# Side-chain changes in a nanobody designed against a ferric uptake regulator

The target, a ferric uptake regulator of the Fur family: MRNTVAKQEIEQLITTSEVALSPSEVETQLDGLCNRVTVYRVLERLEKEGIIHKFTNVNGVLKYASCHNCSTQNKHHHNHAHFNCVKCGDVTCLENVEPSFNLPKGYKVAEVNFTLSGVCPKCK

The starting nanobody (VHH): QLQLVESGGGLVQAGGSMRLSCAASRNVGNFILGWHRQAPGKQRELVAKILGRSARYADSVKGRFTISRDNTKNTVYLQMNSLKVEDTAVYYCAATRISRDEDYWGQGTQVTVSS

Folding the sequences together gives this model.
């Protein structure tokens, strides 16, 4: 199976999923379409191309989600909240929820990681 | 909890087509949805599964069956074309929450393919 087919399948999976997915969860759905190394390489490529973004969940697990506002010309850090439900474990991008803060003069931000943990509407 | 109700089964002649539906009692967008089947005296086997729009199929049905979902109706479908006698089985709808190893099953619908 060549990288083009795997890339298309992984892109479709991530961009049409309602929740963020780890590489292992991607492997589970693909069920042998490509090996683990290929999954990681394709995810990295898609992230570099700005099609998907990655973040580390509160448990140290790497997750990927769609990039609704990403483009090759609009390379920016994803500052929105990533909500971890402590009951079901789903991780959701809350794209309209962003932190606001002021820094002392001279500090330059390279990356913002905004993670929330709590109970999602499905688990209340 | 989550309830799954299959419909659309019945009797069909070999070479024919049939569409199965499975209605979920609530939103299942974050579930792997699938169809399994069990022929008399055989073990239940995966037929097809879908997460988002990513679909996977058992080799025995590739090219003949198509799984799809309509999230606005909380429904998953199995379009079965070019049916063979060996497709005769009880077909079960299944939903798996990907983050929590939780499986939900429907009660099944009989598909009988006659020669």
């Amino acid at each position: 199976m060549r990288n083009t087919v795997a890339k298309q399948e992984i892109e479709q999976l991530i961009t049409t999923s309602e929740v963020a997915l780890s590489p292992s969860e991607v492997e589970t759905q693909l069920d042998g379409l490509c090996n683990r190394v290929t999954v990681y390489r394709v995810l990295e490529r898609l992230e570099k191309e700005g099609i998907i973004h990655k973040f580390t969940n509160v448990n140290g697990v790497l997750k990927y989600a769609s990039c609704h506002n990403c483009s090759t010309q609009n390379k920016h850090h994803h500052n929105h909240a990533h909500f971890n439900c402590v009951k079901c474990g789903d991780v959701t991008c809350l794209e309209n929820v962003e932190p606001s803060f002021n820094l002392p003069k001279g500090y330059k931000v390279a990356e913002v990681n905004f993670t929330l943990s709590g109970v999602c509407p499905k688990c209340k | 909890q989550l309830q799954l109700v299959e419909s659309g089964g019945g009797l069909v002649q070999a070479g024919g087509s049939m569409r199965l539906s499975c209605a979920a009692s609530r939103n299942v967008g974050n579930f792997i949805l699938g169809w399994h089947r069990q022929a008399p005296g055989k073990q239940r086997e995966l037929v097809a599964k879908i997460l988002g729009r990513s679909a996977r199929y058992a080799d025995s049905v590739k090219g003949r069956f198509t799984i799809s979902r309509d999230n606005t109706k909380n429904t998953v479908y199995l379009q079965m074309n070019s049916l063979k006698v060996e497709d005769t089985a009880v077909y079960y709808c299944a939903a798996t929450r990907i983050s929590r190893d939780e499986d939900y099953w429907g009660q099944g619908t009989q598909v009988t393919v006659s020669s």

The starting site spans helical target residues, including Leu13, Thr16, Glu25, Thr28 and Gln29, and a loop-to-strand stretch from Cys88 to Asp90. The nanobody's CDR2 loop lies against the helices, CDR1 reaches Val19 and Asp90, and CDR3 meets both Glu25 and the Cys88 stretch. Numbering is sequential along each chain and follows no antibody scheme. Every structure and outcome here is a computational prediction, not a laboratory measurement.

1. Ser99Thr, in CDR3, leaves predicted binding essentially unchanged. Like serine, threonine hydrogen-bonds to the target's Asp90 and Cys88 backbone and rests against Gly89, while binder Lys49 adds a contact with target Gln29. The hydroxyl is preserved and the extra methyl group apparently fits. The starting design remains the running best.

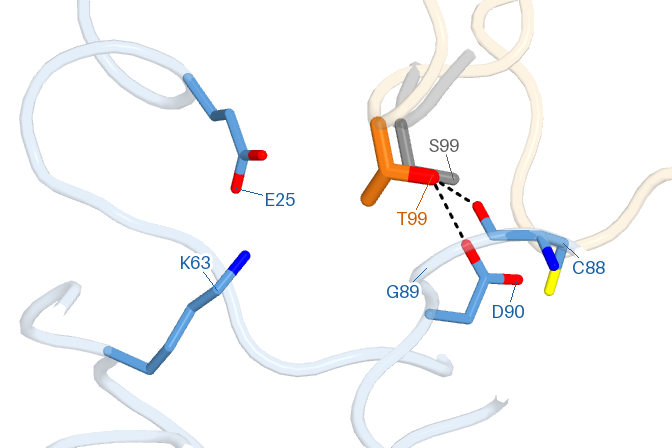
Ser99Thr is shown with the old side chain in gray, the new one in orange, and target Glu25, Lys63, Cys88, Gly89 and Asp90 in blue. Each close-up shows one of several predicted models, with close polar atoms joined by dashes; only those that persist from model to model count as bonds in the text.

2. Arg53Ser, in CDR2, brings a large predicted loss. Arginine lies against target Gln12 and Thr16, with a hydrogen bond from its backbone to Thr16. Serine may be too short to cover this helical surface, but the variant cannot be placed reliably, so that remains an inference.

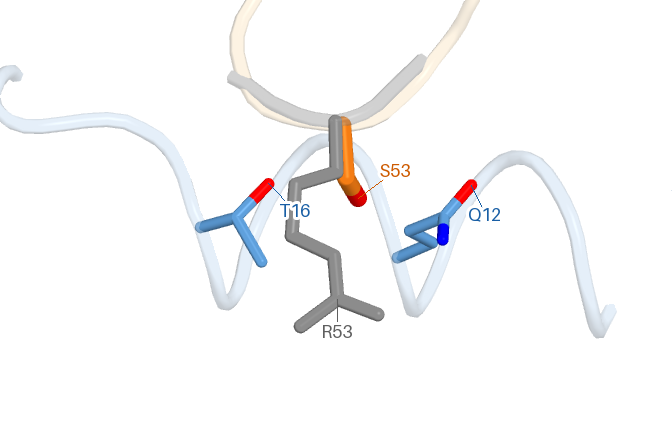
Arg53Ser is overlaid on the earlier pose, beside target Gln12 and Thr16.

3. With Asn30Ser, in CDR1, computed binding goes up sharply. Asparagine touches target Val19 and hydrogen-bonds to Asp90, whereas serine engages Asp90 through both backbone and side chain. The nanobody also shifts: its Asn27 now meets target Cys88 and Asp90, and its Ile32 meets Thr28. In exchange, binder Arg53 loses its Gln12 contact and Thr16 hydrogen bond, and binder Ser54 leaves Leu13. The shorter side chain plausibly lets CDR1 settle closer to the carboxylate. This variant becomes the running best.

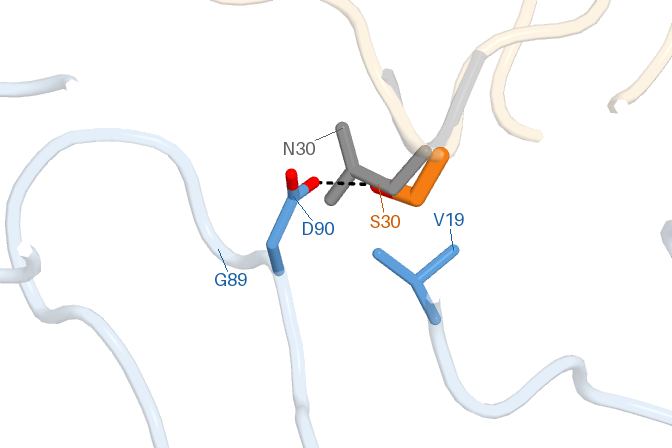
Asn30Ser is shown near target Val19, Gly89 and Asp90, with the old binder overlaid on the new pose.

4. Gly29Val, next door in CDR1, is strongly disfavored by the calculation. Glycine only grazes target Val19 and Asp90, and the valine variant has no dependable pose. A branched side chain may crowd this spot or restrict a backbone shape that glycine allows.

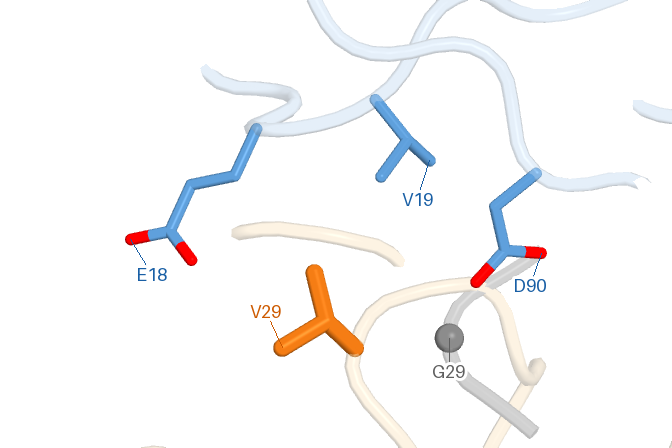
Gly29Val appears with target Glu18, Val19 and Asp90.

5. Ser54Asn, in CDR2, reduces predicted binding. Serine nestles against target Gln29, bonding to it through backbone and side chain. Asparagine keeps those hydrogen bonds, adds others to Glu9 and Gln12, and leans on Leu13 instead. Binder Arg53 and Asn71 also gain bonds, to target Gln12 and Glu18 respectively. However, binder Arg56 loses its bond to the Asp31 backbone, and binder Arg97 loses its Gly89 contact and Asp90 salt bridge. These losses seem to outweigh the additions.

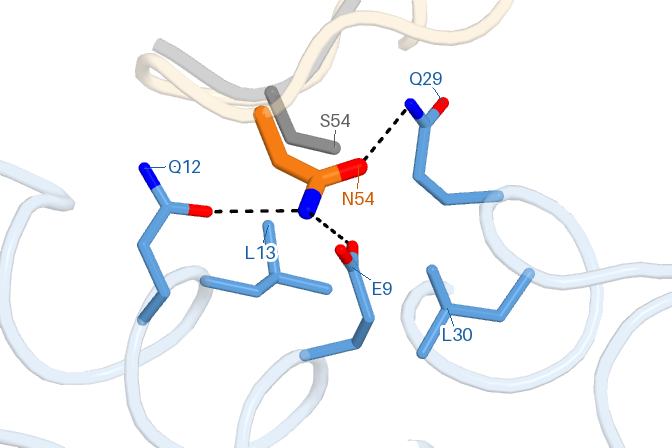
Ser54Asn is drawn among target Glu9, Gln12, Leu13, Gln29 and Leu30.

6. Arg56Tyr, also in CDR2, is predicted to be very damaging. Arginine hydrogen-bonds to the target backbone at Gln29 and Asp31 and lies against Leu30. Tyrosine instead touches Gln12 and Thr16, with the nanobody in a different pose. Its ring and lone hydroxyl probably cannot replace a guanidinium group, which can donate to several backbone carbonyls at once.

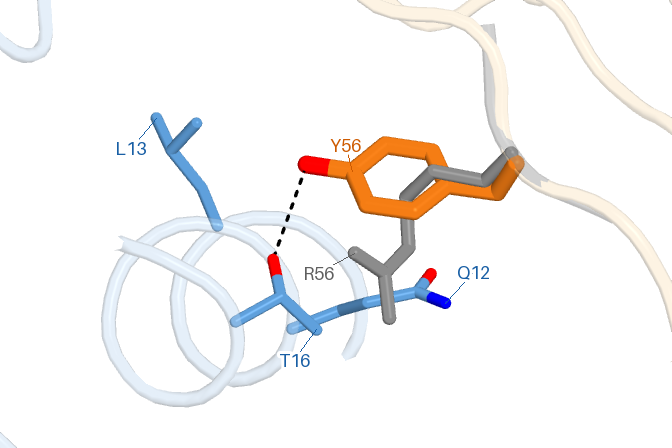
Arg56Tyr is shown near target Gln12, Leu13 and Thr16, with the old binder overlaid on the new pose.

7. After Ile98Val, in CDR3, computed binding goes down. Both side chains sit against target Ser24 and Thr28, but the valine variant lacks the hydrogen bond from this residue's backbone to Glu25. Binder Arg97 again loses its hold on Gly89 and Asp90, although binder Ser54 regains Leu13. Removing one carbon may be enough to alter how the loop is seated.

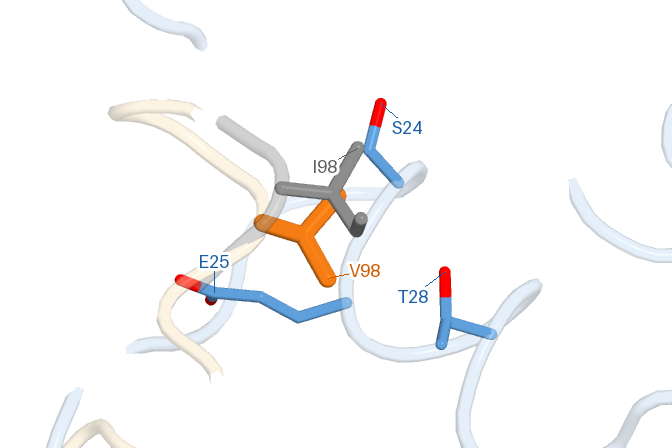
Ile98Val appears alongside target Ser24, Glu25 and Thr28.

8. Arg53Gly, in CDR2, greatly reduces predicted binding. In the running best, this arginine only brushes target Thr16, yet without it no reliable pose emerges. So faint a contact does not explain the size of the loss.

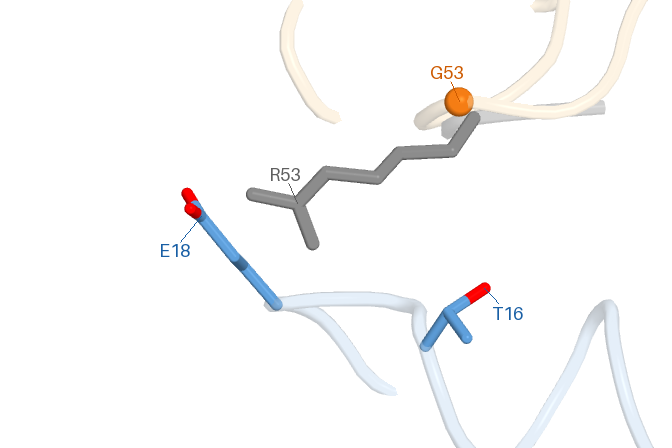
Arg53Gly is overlaid on the earlier pose, near target Thr16 and Glu18.

9. The calculation strongly disfavors Ser54Leu, in CDR2. Leucine cannot make serine's side-chain hydrogen bond to target Gln29, and the variant's placement is uncertain. Together with the milder loss for asparagine, this suggests that added bulk is costly here, and more so without a polar group.

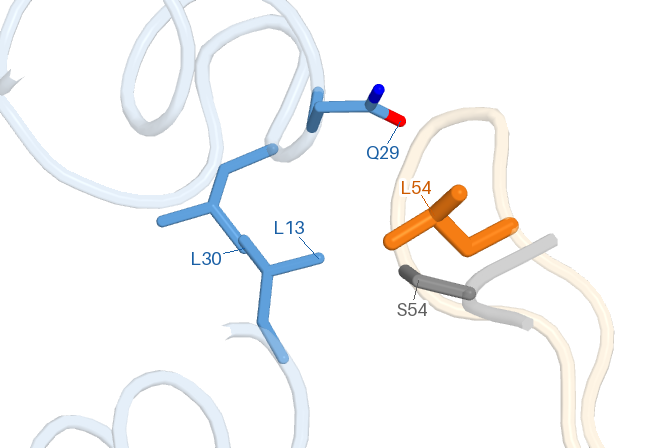
Ser54Leu is drawn with target Leu13, Gln29 and Leu30.

10. Ser30Thr, in CDR1, produces a large predicted loss. Threonine retains the hydroxyl that serine offers to target Asp90, but no trustworthy pose results. Since asparagine also does much worse than serine here, a tight limit on size is a reasonable inference.

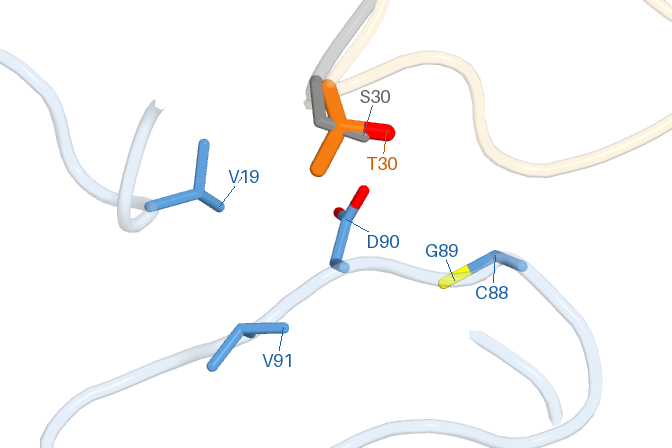
Ser30Thr is overlaid on the earlier pose, among target Val19, Cys88, Gly89, Asp90 and Val91.

11. With Arg53Thr, in CDR2, computed binding falls steeply. A short, branched, neutral side chain replaces a long, charged one, and the nanobody cannot be positioned with confidence. Arginine's glancing contact with target Thr16 again offers little explanation.

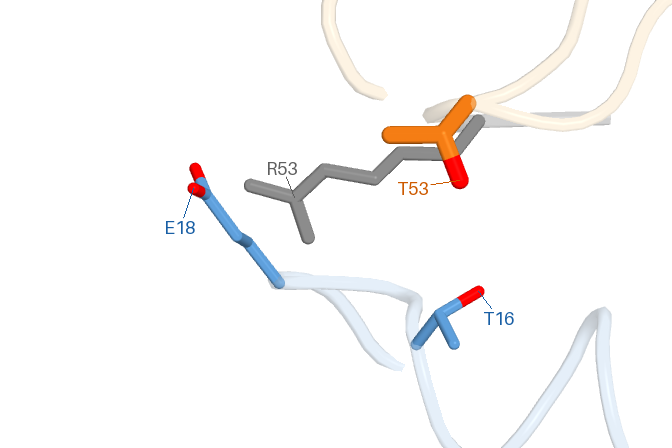
Arg53Thr is superimposed on the earlier pose, with target Thr16 and Glu18.

12. Arg53Ser, now made with Ser30 in place, is again predicted to be very damaging. As in step 2, the variant has no reliable pose. The preference for arginine at this CDR2 position thus survives the shift that removes most of its direct contacts.

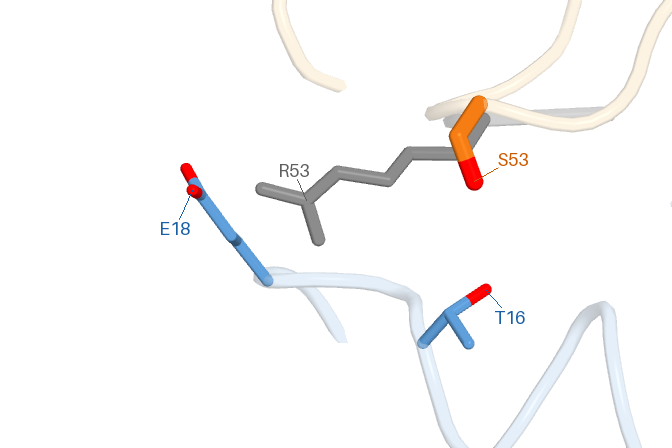
Arg53Ser is superimposed on the earlier pose, beside target Thr16 and Glu18.

13. Ser99Leu, in CDR3, sharply reduces predicted binding. In the running best, serine hydrogen-bonds to target Glu25 through backbone and side chain, while the leucine variant finds no convincing placement. Threonine is tolerated in step 1, albeit in the starting pose, so a small hydroxyl-bearing residue seems to be what suits this position.

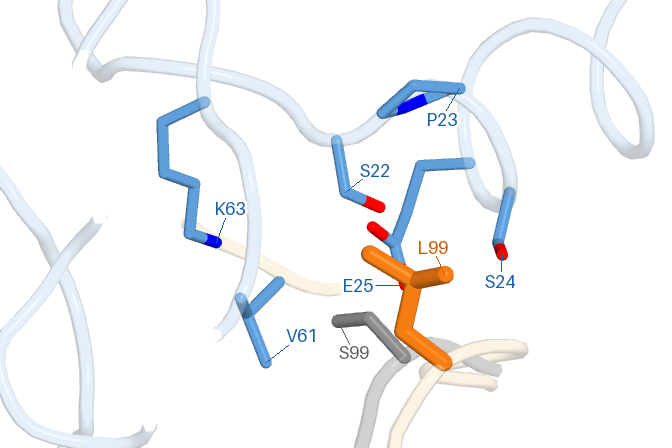
Ser99Leu is overlaid on the earlier pose, near target Ser22, Pro23, Ser24, Glu25, Val61 and Lys63.

14. Leu51Asp, in CDR2, is heavily disfavored by the calculation. Leucine fits against target Leu13, Leu21, Glu25 and Gln29. Aspartate would put a negative charge on this partly hydrophobic patch, close to acidic Glu25. That is a likely cause, although the variant yields no dependable structure to inspect.

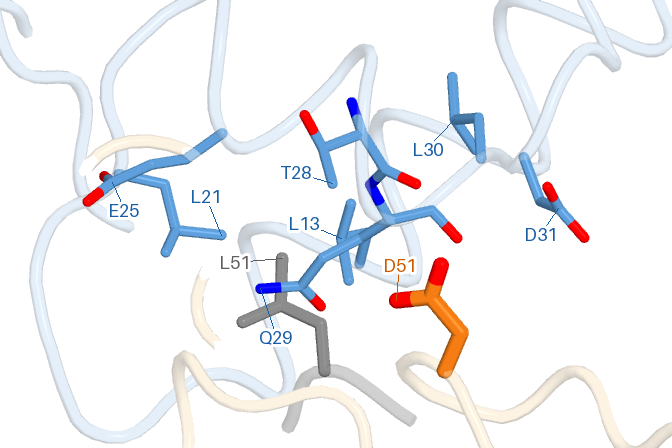
Leu51Asp is drawn among target residues including Leu13, Leu21, Glu25 and Gln29.

15. Arg100Leu, in CDR3, gives a predicted gain. Arginine hydrogen-bonds to target Asn84 and touches Gly89, whereas leucine rests against Asn59 in a target loop. A less flexible, uncharged side chain may be easier to accommodate, though the contacts alone do not settle why. The change joins Asn30Ser in the running best.

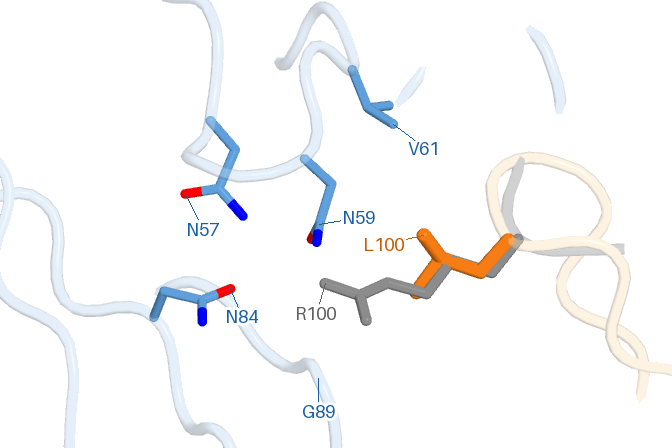
Arg100Leu appears with target Asn57, Asn59, Val61, Asn84 and Gly89.

16. Arg53Gly, repeated in CDR2 with Leu100 present, brings a large predicted loss. Arginine still only skims target Thr16, and the variant again lacks a reliable pose. Glycine, serine and threonine all remove length and positive charge, so an effect on loop shape or on attraction to nearby acidic target residues is possible.

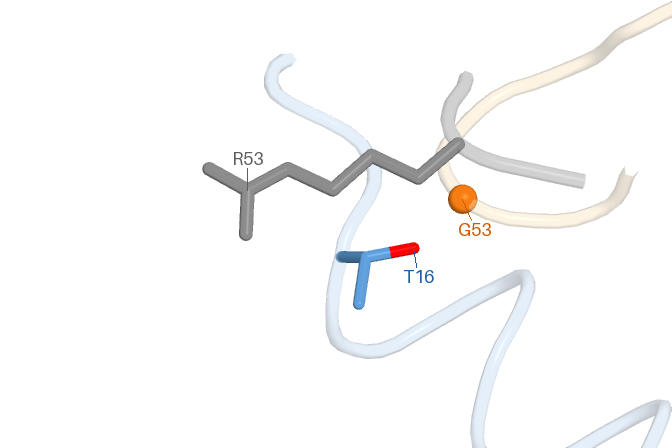
Arg53Gly is shown beside target Thr16.

The best design overall carries Asn30Ser and Arg100Leu. Its predicted binding is much improved over the start, and its interface is modelled with moderate confidence.

Its sequence: QLQLVESGGGLVQAGGSMRLSCAASRNVGSFILGWHRQAPGKQRELVAKILGRSARYADSVKGRFTISRDNTKNTVYLQMNSLKVEDTAVYYCAATRISLDEDYWGQGTQVTVSS

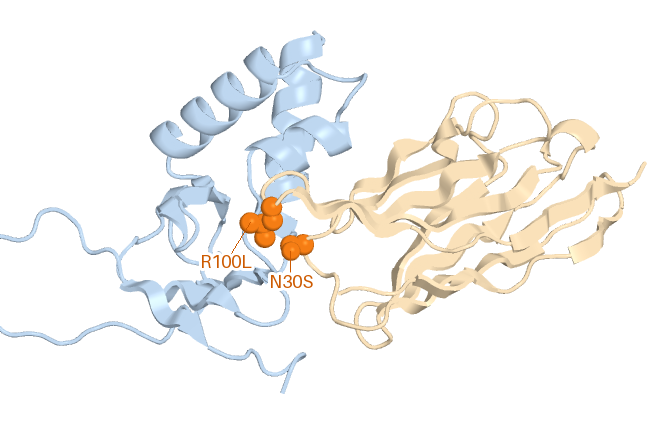
The whole final complex is shown with the target in pale blue, the binder in pale orange and the side chains that differ from the start as orange spheres.

Against this target, the predictions favor a binder that holds both the Asp90 region and the helical surface around Glu25 and Gln29. Target Asp90 takes hydrogen bonds from binder Asn27 and Ser30 and a salt bridge from Arg97. Small residues suit this part of CDR1, with serine preferred at position 30 and glycine at 29.

On the helical surface, the favored binder offers hydrophobic side chains at Ile32, Leu51 and Ile98, and small hydroxyl-bearing ones at Ser54 and Ser99 for target Gln29 and Glu25 respectively. It keeps Lys49 and Arg56 to bond to the target backbone, and Arg53 despite its sparse contacts. At binder position 100, leucine is preferred to arginine. The roles of Asn27, Ile32, Lys49 and Arg97 rest on modelled contacts alone, since no step changes them.

The predictions argue against added bulk at binder positions 29, 30 and 54, a negative charge at 51, short neutral residues at 53, tyrosine at 56, valine at 98 and leucine at 99. They also suggest avoiding changes that gain local contacts at the expense of the salt bridge to target Asp90.